# Antibody substitutions against a Lachnospiraceae divergent AAA domain protein

The target is a divergent AAA domain protein from Lachnospiraceae, possibly just one domain of it: MPINADNLSKSADKVSKNADNLSAQYRLILNYVKENKKITSHQAELLLKVKQRRAREILSKMTQSGMLKKQGAYRSTIYVMNDRM

The starting binder is an antibody Fv: VH: QVQLQESGPGLVAPSQSLSITCTVSGFSLTKSTMNWVRQPPGKGLEWLGMIKSKGTTYYNSALKSRLSISKDNSKSQVFLKMNSLHTDDTARYYCARLDPVIDNYWGQGTTLTVSS VL: DIVLTQSPASLSASVGETVTITCRASGNIGAGLAWYQQKQGKSPQLLVYYAMVRADGVPSRFSGSGSGTQYSLKINSLQPDDFGSYYCQHSYNYPWTFGGGTKLEIK

A model of the two together, with the target as the first chain:
Amino acid sequence: MPINADNLSKSADKVSKNADNLSAQYRLILNYVKENKKITSHQAELLLKVKQRRAREILSKMTQSGMLKKQGAYRSTIYVMNDRM
Amino acid sequence: QVQLQESGPGLVAPSQSLSITCTVSGFSLTKSTMNWVRQPPGKGLEWLGMIKSKGTTYYNSALKSRLSISKDNSKSQVFLKMNSLHTDDTARYYCARLDPVIDNYWGQGTTLTVSS
Amino acid sequence: DIVLTQSPASLSASVGETVTITCRASGNIGAGLAWYQQKQGKSPQLLVYYAMVRADGVPSRFSGSGSGTQYSLKINSLQPDDFGSYYCQHSYNYPWTFGGGTKLEIK
């Protein structure tokens, strides 16, 4: 579909709403980890009320951005605060 | 309720030393990192340093030789000492909890004027 | 030490306008950036941390973005209460540093 002013405006609005949702989800996860020391993908699923695949995607994005640090592998994976400093 | 209150001398002569006390309530210093930040009149914020919950300290690189941060957990007090004061040290001095997640509280600050 | 360069140093805008303030880091800070608002005569207040996470109680018209060395704070639909100064601050490594500030004046 060709890009025009209306499509660009709608795309910008959609990106803005997605960023707002993500901000709220990140805040919930960060508050949880601060309070509980760690989070698993299952705990994030329950906390955010999303499917596990989405929870893993969110945790992966937070890890890539430096907010969290991944520990363990596969079924033993946990996420903790990234306190390298 | 969390409260942070700075108290200091107000006016000090050049070359003298500054001592500012931050008294806290509503939380324990054994579980919190505390920061000092200053702001010269009409200018921006400058981070001075911190003391971590277990006592490790970090300082502003340019001011490190003149700064000392310590605390007394039992009195709920954090201390800032700065030696060899200059008129450029005139500022409002804040203590603050600046944890990037959920723990962000500032005192009201106390003004220090360095003048002859 | 990582230097944070804010721009603009000051700006004027009308109520209802949208403004964007930028913060450039002299090195990669891994999204370890916070934004503070300071109203005249008051202590700073946290708006955004980790570049894009709003603090509790901060209206959604404030949004942070950026990664690596380039970061922005956007304020949609400016309100009279938004007048004041804005600072970015990094906590990526020691020492922590603040940007030089942006003074926002409402026309």

Numbering runs sequentially along each chain. Binder residues are labelled heavy or light, and numbered residues without either label are the target's. All structures and outcomes here are computed predictions, untested by experiment.

The site is largely helical. At the start, light Met52 and light Val53 lie against target Tyr26, while light Tyr49, light Tyr50 and heavy Val101 gather around Leu30. Light Arg54 forms a salt bridge with Asp20, and light Asp56 forms one with Arg27. Heavy Ile102 meets Asn31 and Lys34, and light Tyr94 reaches Met85.

## Heavy Pro100→Tyr

Would heavy Pro100→Tyr tighten or loosen the grip on the target?

Result: Likely neither, by prediction, so the starting design remains the baseline. Neither proline nor the larger tyrosine makes a steady target contact from this CDR-H3 position. Light Arg54 gains some packing against Asp20, to no evident benefit.

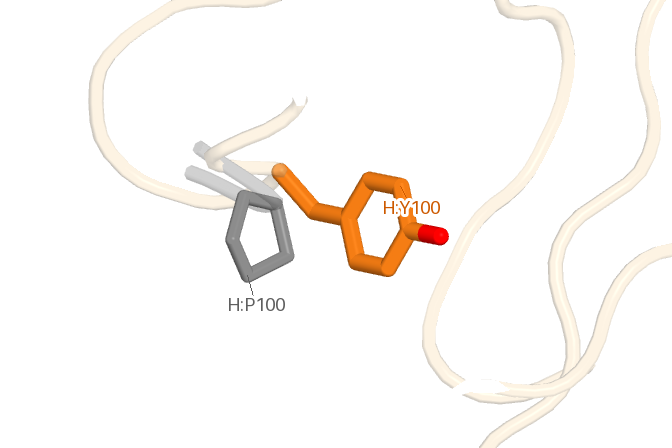
Heavy Pro100→Tyr, with the old side chain gray and the new one orange; target residues, blue in close-ups, are too distant to appear here. The close-ups each come from a single predicted structure, whose polar contacts are dashed; the description keeps to bonds found in a majority of the models.

## Light Arg54→Pro

What is the effect of light Arg54→Pro on binding?

Result: Strongly negative, as modelled. In CDR-L2, the arginine pairs with Asp20 and makes backbone hydrogen bonds to Ser23 and Arg27. The mutant cannot be placed reliably on the target. Proline lacks an amide hydrogen and restricts the backbone, so it may disrupt that bonding.

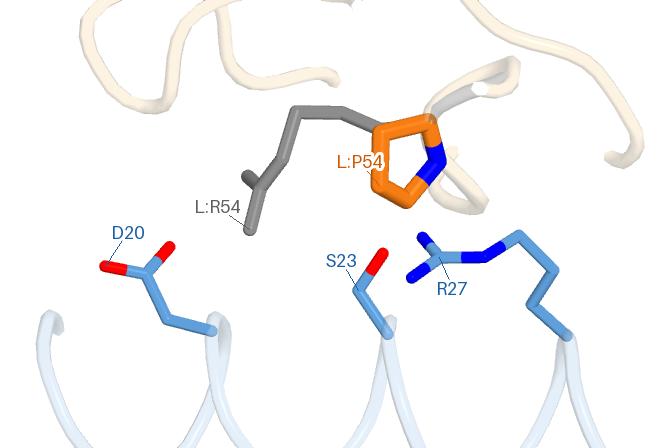
Light Arg54→Pro, with the mutant laid onto the baseline's pose beside target Asp20, Ser23 and Arg27.

## Light Met52→Phe

How does light Met52→Phe affect the bound state?

Result: The bound state is predicted to be destabilised. This CDR-L2 methionine nestles against Leu22, Ser23 and Tyr26, with a backbone hydrogen bond to Ser23. The mutant's placement is uncertain, but a rigid ring may fit this helical surface less well than a flexible chain.

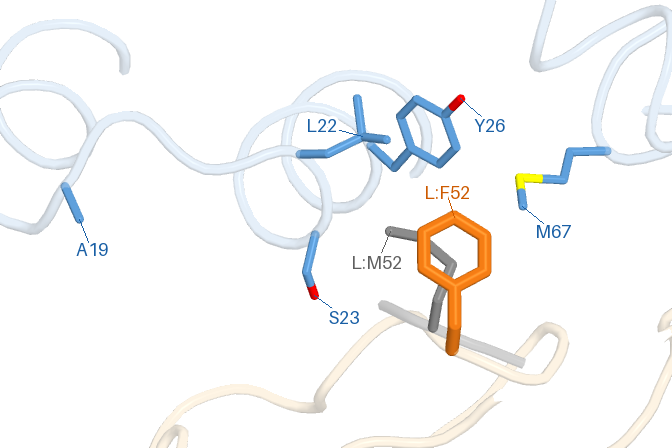
Light Met52→Phe among target Ala19, Leu22, Ser23, Tyr26 and Met67.

## Light Ala31→Pro

What verdict would you give light Ala31→Pro?

Result: Very favourable; predicted binding rises sharply, and this mutant becomes the baseline. The CDR-L1 alanine has no lasting contact, whereas proline rests against Ser65, Gly66 and Met67, where a target helix gives way to a loop. Light Arg54 also gains packing against Asp20. The proline ring probably supplies a compact nonpolar surface and may steady its own loop.

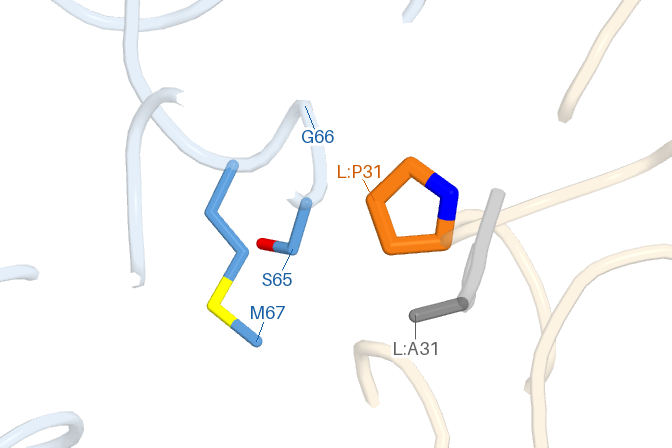
Light Ala31→Pro beside target Ser65, Gly66 and Met67.

## Heavy Pro100→Thr, light Pro31→Ala, light Arg54→Leu

How does a mutant with these three substitutions bind compared with the baseline?

Result: It is predicted to bind far more weakly. Light Ala31 keeps Ser65 but gives up Gly66 and Met67. Light Leu54 retains the backbone hydrogen bonds but loses Asp20, heavy Thr100 only grazes Lys34, and light Tyr50 loses Met81. Undoing the helpful light-chain proline plausibly contributes, though the three effects cannot be separated.

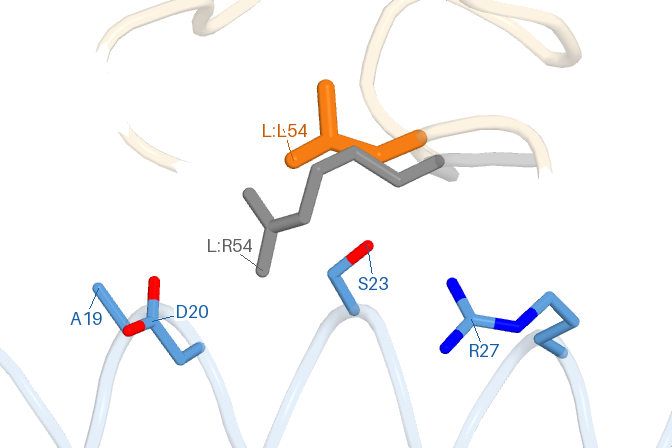
Light Arg54→Leu near target Ala19, Asp20, Ser23 and Arg27.

## Light Tyr50→Ile

Would light Tyr50→Ile tighten or loosen the grip?

Result: Loosen it greatly, according to the prediction. This CDR-L2 tyrosine spans a hydrophobic patch of Leu30, Met67, Met81 and Met85, and isoleucine misses Met81. Light Met52 also loses its hydrogen bond to Ser23, and light Arg54 its packing against Asp20. The shorter, branched side chain may seat the whole loop less well.

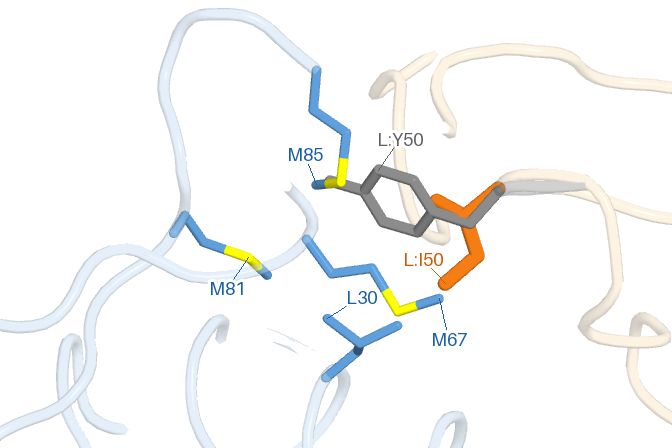
Light Tyr50→Ile with target Leu30, Met67, Met81 and Met85.

## Heavy Pro100→Tyr, light Gly32→Phe, light Tyr94→His

What is the effect of this trio on predicted binding?

Result: Positive. All three enter the baseline. Light Gly32 in CDR-L1 only brushes Met85, but phenylalanine lies against Asn82 and Arg84. Heavy Tyr100 now contacts Met85 and light His94 in CDR-L3 skims it, where neither predecessor has a steady contact in the outgoing baseline. Broader coverage of the target's C-terminal tail may explain the gain, which cannot be assigned to any one substitution.

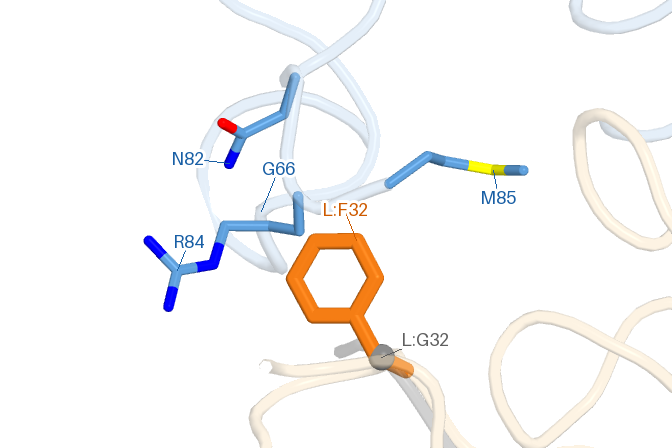
Light Gly32→Phe beside target Gly66, Asn82, Arg84 and Met85.

## Light Tyr50→Trp

How would you characterise the impact of light Tyr50→Trp on the bound state?

Result: The modelled bound state is destabilised. Tryptophan meets Leu30, Met67 and Met81 just as tyrosine does, so the contacts do not explain the decline. The larger ring system may be a poorer match in shape.

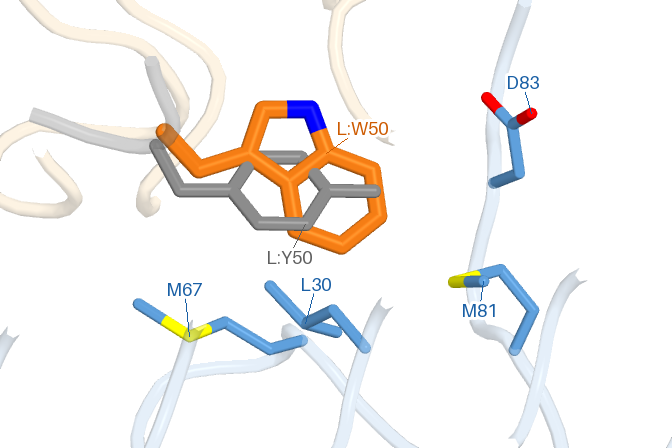
Light Tyr50→Trp with target Leu30, Met67, Met81 and Asp83.

## Heavy Ser32→His, heavy Val101→Gln, light Arg54→Leu

What verdict would you give these substitutions together?

Result: Favourable; computed binding goes up, and all three join the baseline. Neither heavy position, in CDR-H1 and CDR-H3 respectively, holds a steady target contact before or after. Light Leu54 gives up the salt bridge and packing with Asp20 while keeping the backbone bonds to Ser23 and Arg27. Heavy Arg97 ends up near the similarly charged Lys34. These contacts do not account for the improvement, but they suggest that the Asp20 bridge is dispensable.

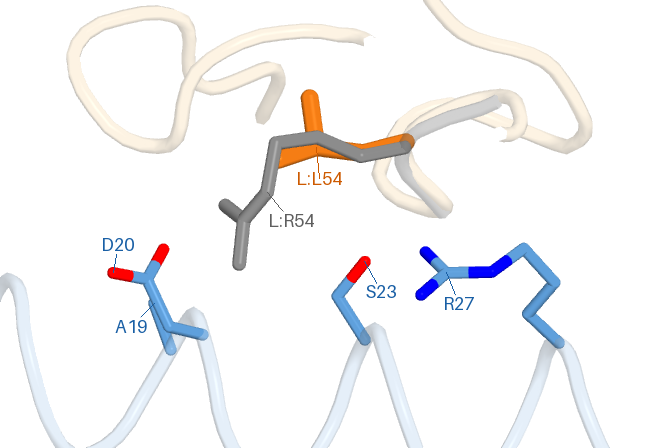
Light Arg54→Leu alongside target Ala19, Asp20, Ser23 and Arg27.

## Light Pro31→Ala, light Met52→Leu, light His94→Phe

How does this light-chain mutant bind relative to the baseline?

Result: It is expected to bind much more weakly. Light Ala31 again loses Gly66 and Met67. Light Leu52 keeps Tyr26 and the backbone bond to Ser23, but sheds methionine's packing with Leu22, Ser23 and Met67. Light Phe94 meets Met85 as histidine does; light Ser91 gains Met85, and light Phe32 loses Asn82. Thinner packing at light positions 31 and 52 is a likely cause.

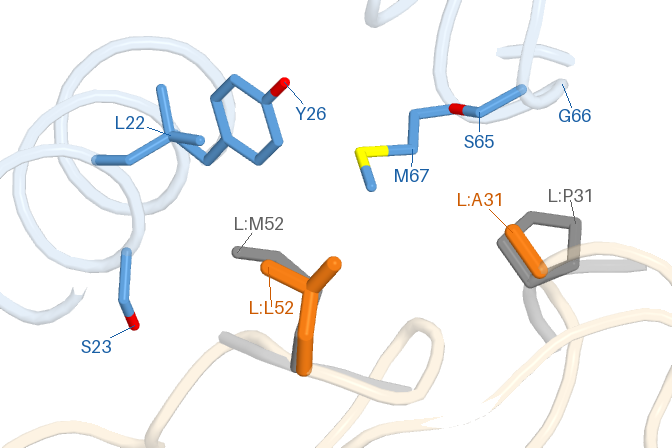
Light Met52→Leu and light Pro31→Ala with target Leu22, Ser23, Tyr26, Ser65, Gly66 and Met67.

## Light Tyr50→Leu, light Met52→Tyr, light Tyr92→Asp

Would these three substitutions tighten or loosen the grip?

Result: Loosen it considerably, as computed. Light Leu50 misses Met81, and light Tyr52 keeps Tyr26 and Met67 but loses Leu22 and Ser23, hydrogen bond included. Light Asp92 trades tyrosine's packing and hydrogen bond with Arg84 for a salt bridge and a backbone bond. Met85 exchanges light His94 for heavy Tyr100 and light Phe32. The new charge pair apparently cannot offset a poorer CDR-L2 fit.

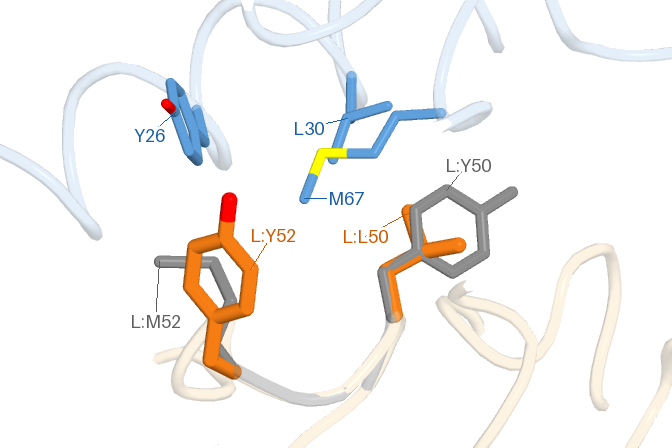
Light Met52→Tyr and light Tyr50→Leu, with the old binder laid onto the new pose near target Tyr26, Leu30 and Met67.

## Heavy Asp103→Tyr, light Phe32→Asp, light Leu54→Thr

What is the effect of this combination on binding?

Result: Strongly negative in the prediction. Heavy Tyr103 in CDR-H3 replaces a salt bridge to Lys34 with packing, while heavy Ile102 and heavy Arg97 lose their closeness to that lysine. Light Asp32 forms a salt bridge with Arg84 but forfeits the ring's packing against Asn82 and Arg84. Light Thr54 keeps the backbone bonds and adds hydrogen bonds to Ser23 and Arg27. The new polar contacts may scarcely repay the cost of shedding water, leaving the losses uncompensated.

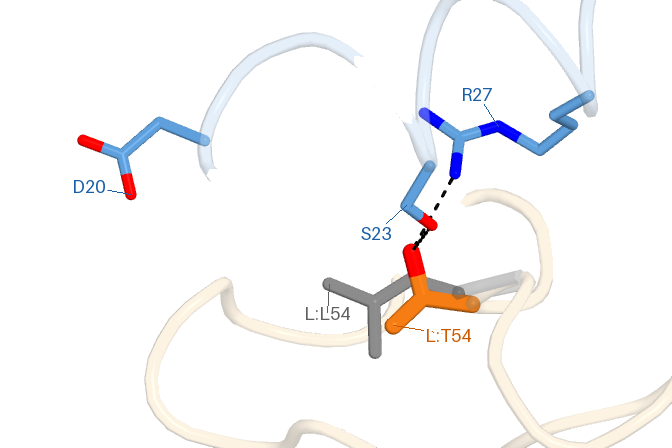
Light Leu54→Thr beside target Asp20, Ser23 and Arg27.

## Heavy Asp103→Asn, light Leu54→Val, light Asp56→Asn

What do these substitutions do to the bound state?

Result: They are predicted to destabilise it. Heavy Asn103 and light Asn56 make only glancing contact with Lys34 and Arg27 respectively, where the aspartates form salt bridges. Light Val54 preserves the backbone bonds. Light Tyr92 gains a backbone bond to Arg84 and heavy Arg97 no longer sits near Lys34, but the lost charge pairs probably matter more.

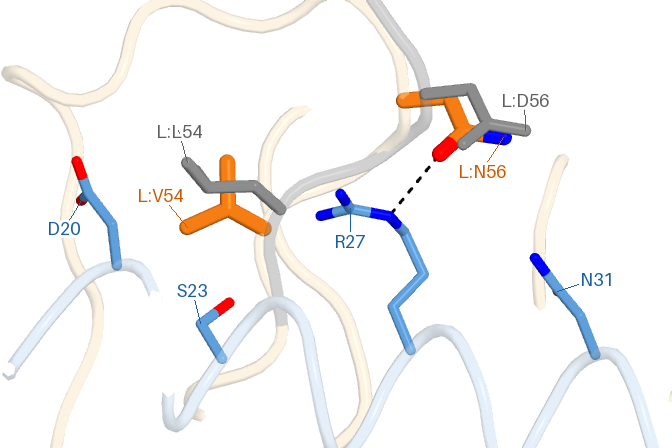
Light Leu54→Val and light Asp56→Asn with target Asp20, Ser23, Arg27 and Asn31.

## Heavy Asp103→Asn, light Val53→Asn, light Tyr92→Lys

What verdict does this set of substitutions earn?

Result: Very unfavourable; modelled binding falls steeply. Light Val53 lies against Tyr26 and Arg27, whereas polar asparagine meets Ser23 instead. Light Lys92 still touches Arg84 but replaces a hydrogen bond with a like charge. Heavy Asn103 loses the Lys34 bridge, although heavy Asp99 forms one and heavy His32 adds a hydrogen bond there. Heavy Ile102 loses Lys34, light Tyr50 loses Met81, and light Met52 loses Leu22. Eroded packing and repulsion may both contribute.

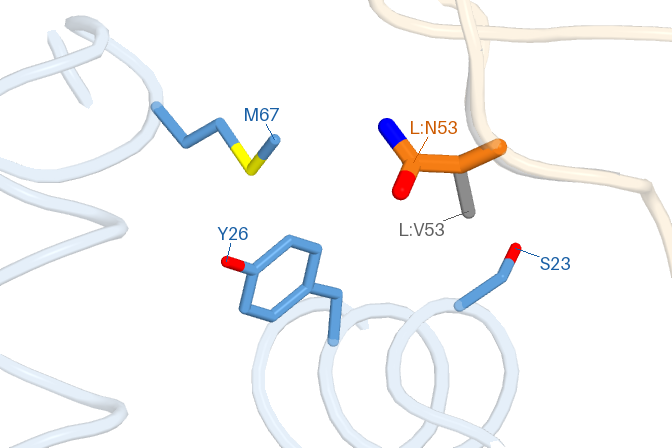
Light Val53→Asn, with the old binder laid onto the new pose near target Ser23, Tyr26 and Met67.

## Heavy Arg97→Leu, heavy Asp99→Ser, light Tyr50→Phe

How does this mutant bind compared with the baseline?

Result: It is predicted to bind far more weakly. Light Phe50 keeps Leu30, Met67 and Met81. In CDR-H3, leucine removes the like charge near Lys34 and serine drops aspartate's faint contact with it; neither engages the target steadily. Heavy Tyr100 also loses Lys34. These modest changes do not readily explain so large a fall, though the missing hydroxyl or an altered loop shape could be involved.

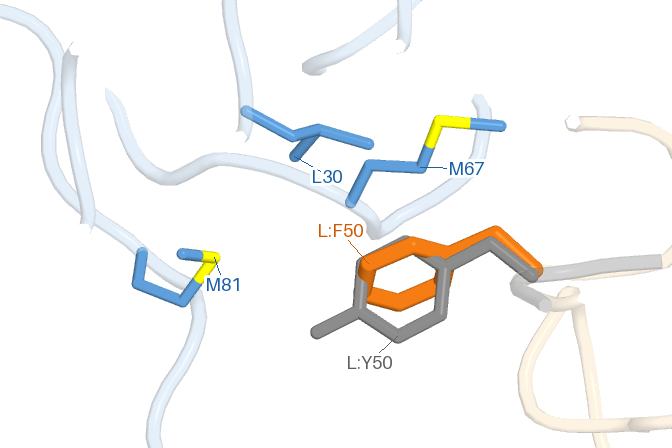
Light Tyr50→Phe with target Leu30, Met67 and Met81.

## The final design

The best design overall is the ninth mutant: VH: QVQLQESGPGLVAPSQSLSITCTVSGFSLTKHTMNWVRQPPGKGLEWLGMIKSKGTTYYNSALKSRLSISKDNSKSQVFLKMNSLHTDDTARYYCARLDYQIDNYWGQGTTLTVSS VL: DIVLTQSPASLSASVGETVTITCRASGNIGPFLAWYQQKQGKSPQLLVYYAMVLADGVPSRFSGSGSGTQYSLKINSLQPDDFGSYYCQHSYNHPWTFGGGTKLEIK

It carries heavy Ser32→His, heavy Pro100→Tyr and heavy Val101→Gln, together with light Ala31→Pro, light Gly32→Phe, light Arg54→Leu and light Tyr94→His. Its predicted binding is far better than the starting design's, and its interface is modelled with confidence.

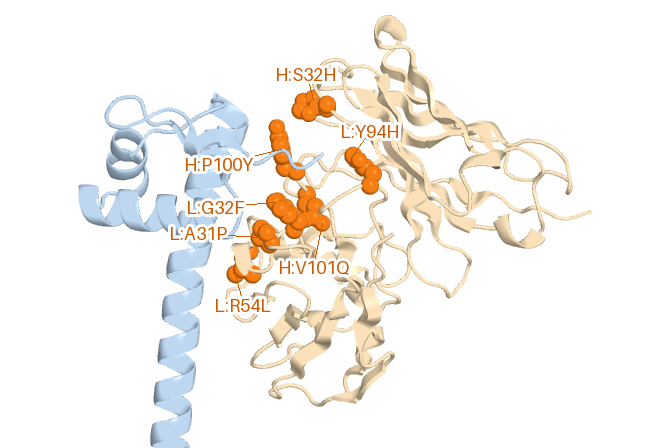
The final complex, with the target pale blue, the binder pale orange and the side chains that differ from the start as orange spheres.

## What this target wants

The predictions favour closely fitted packing from the light chain. Proline at light 31, against Ser65 through Met67, is the only gain traced to a single substitution. Light Tyr50 suits the patch of Leu30, Met67 and Met81, while flexible light Met52 and nonpolar light Val53 cover the helix around Tyr26. At light 54, backbone bonding to Ser23 and Arg27 appears more important than charge.

Evidence from combined substitutions also favours aromatic rings at light 32 and light 92 beside Arg84, and acidic side chains at light 56 and heavy 103 facing Arg27 and Lys34.

The predictions discourage proline at light 54, rings at light 52, and smaller aliphatic or bulkier aromatic replacements for light Tyr50. They also weigh against trading established packing for a new salt bridge.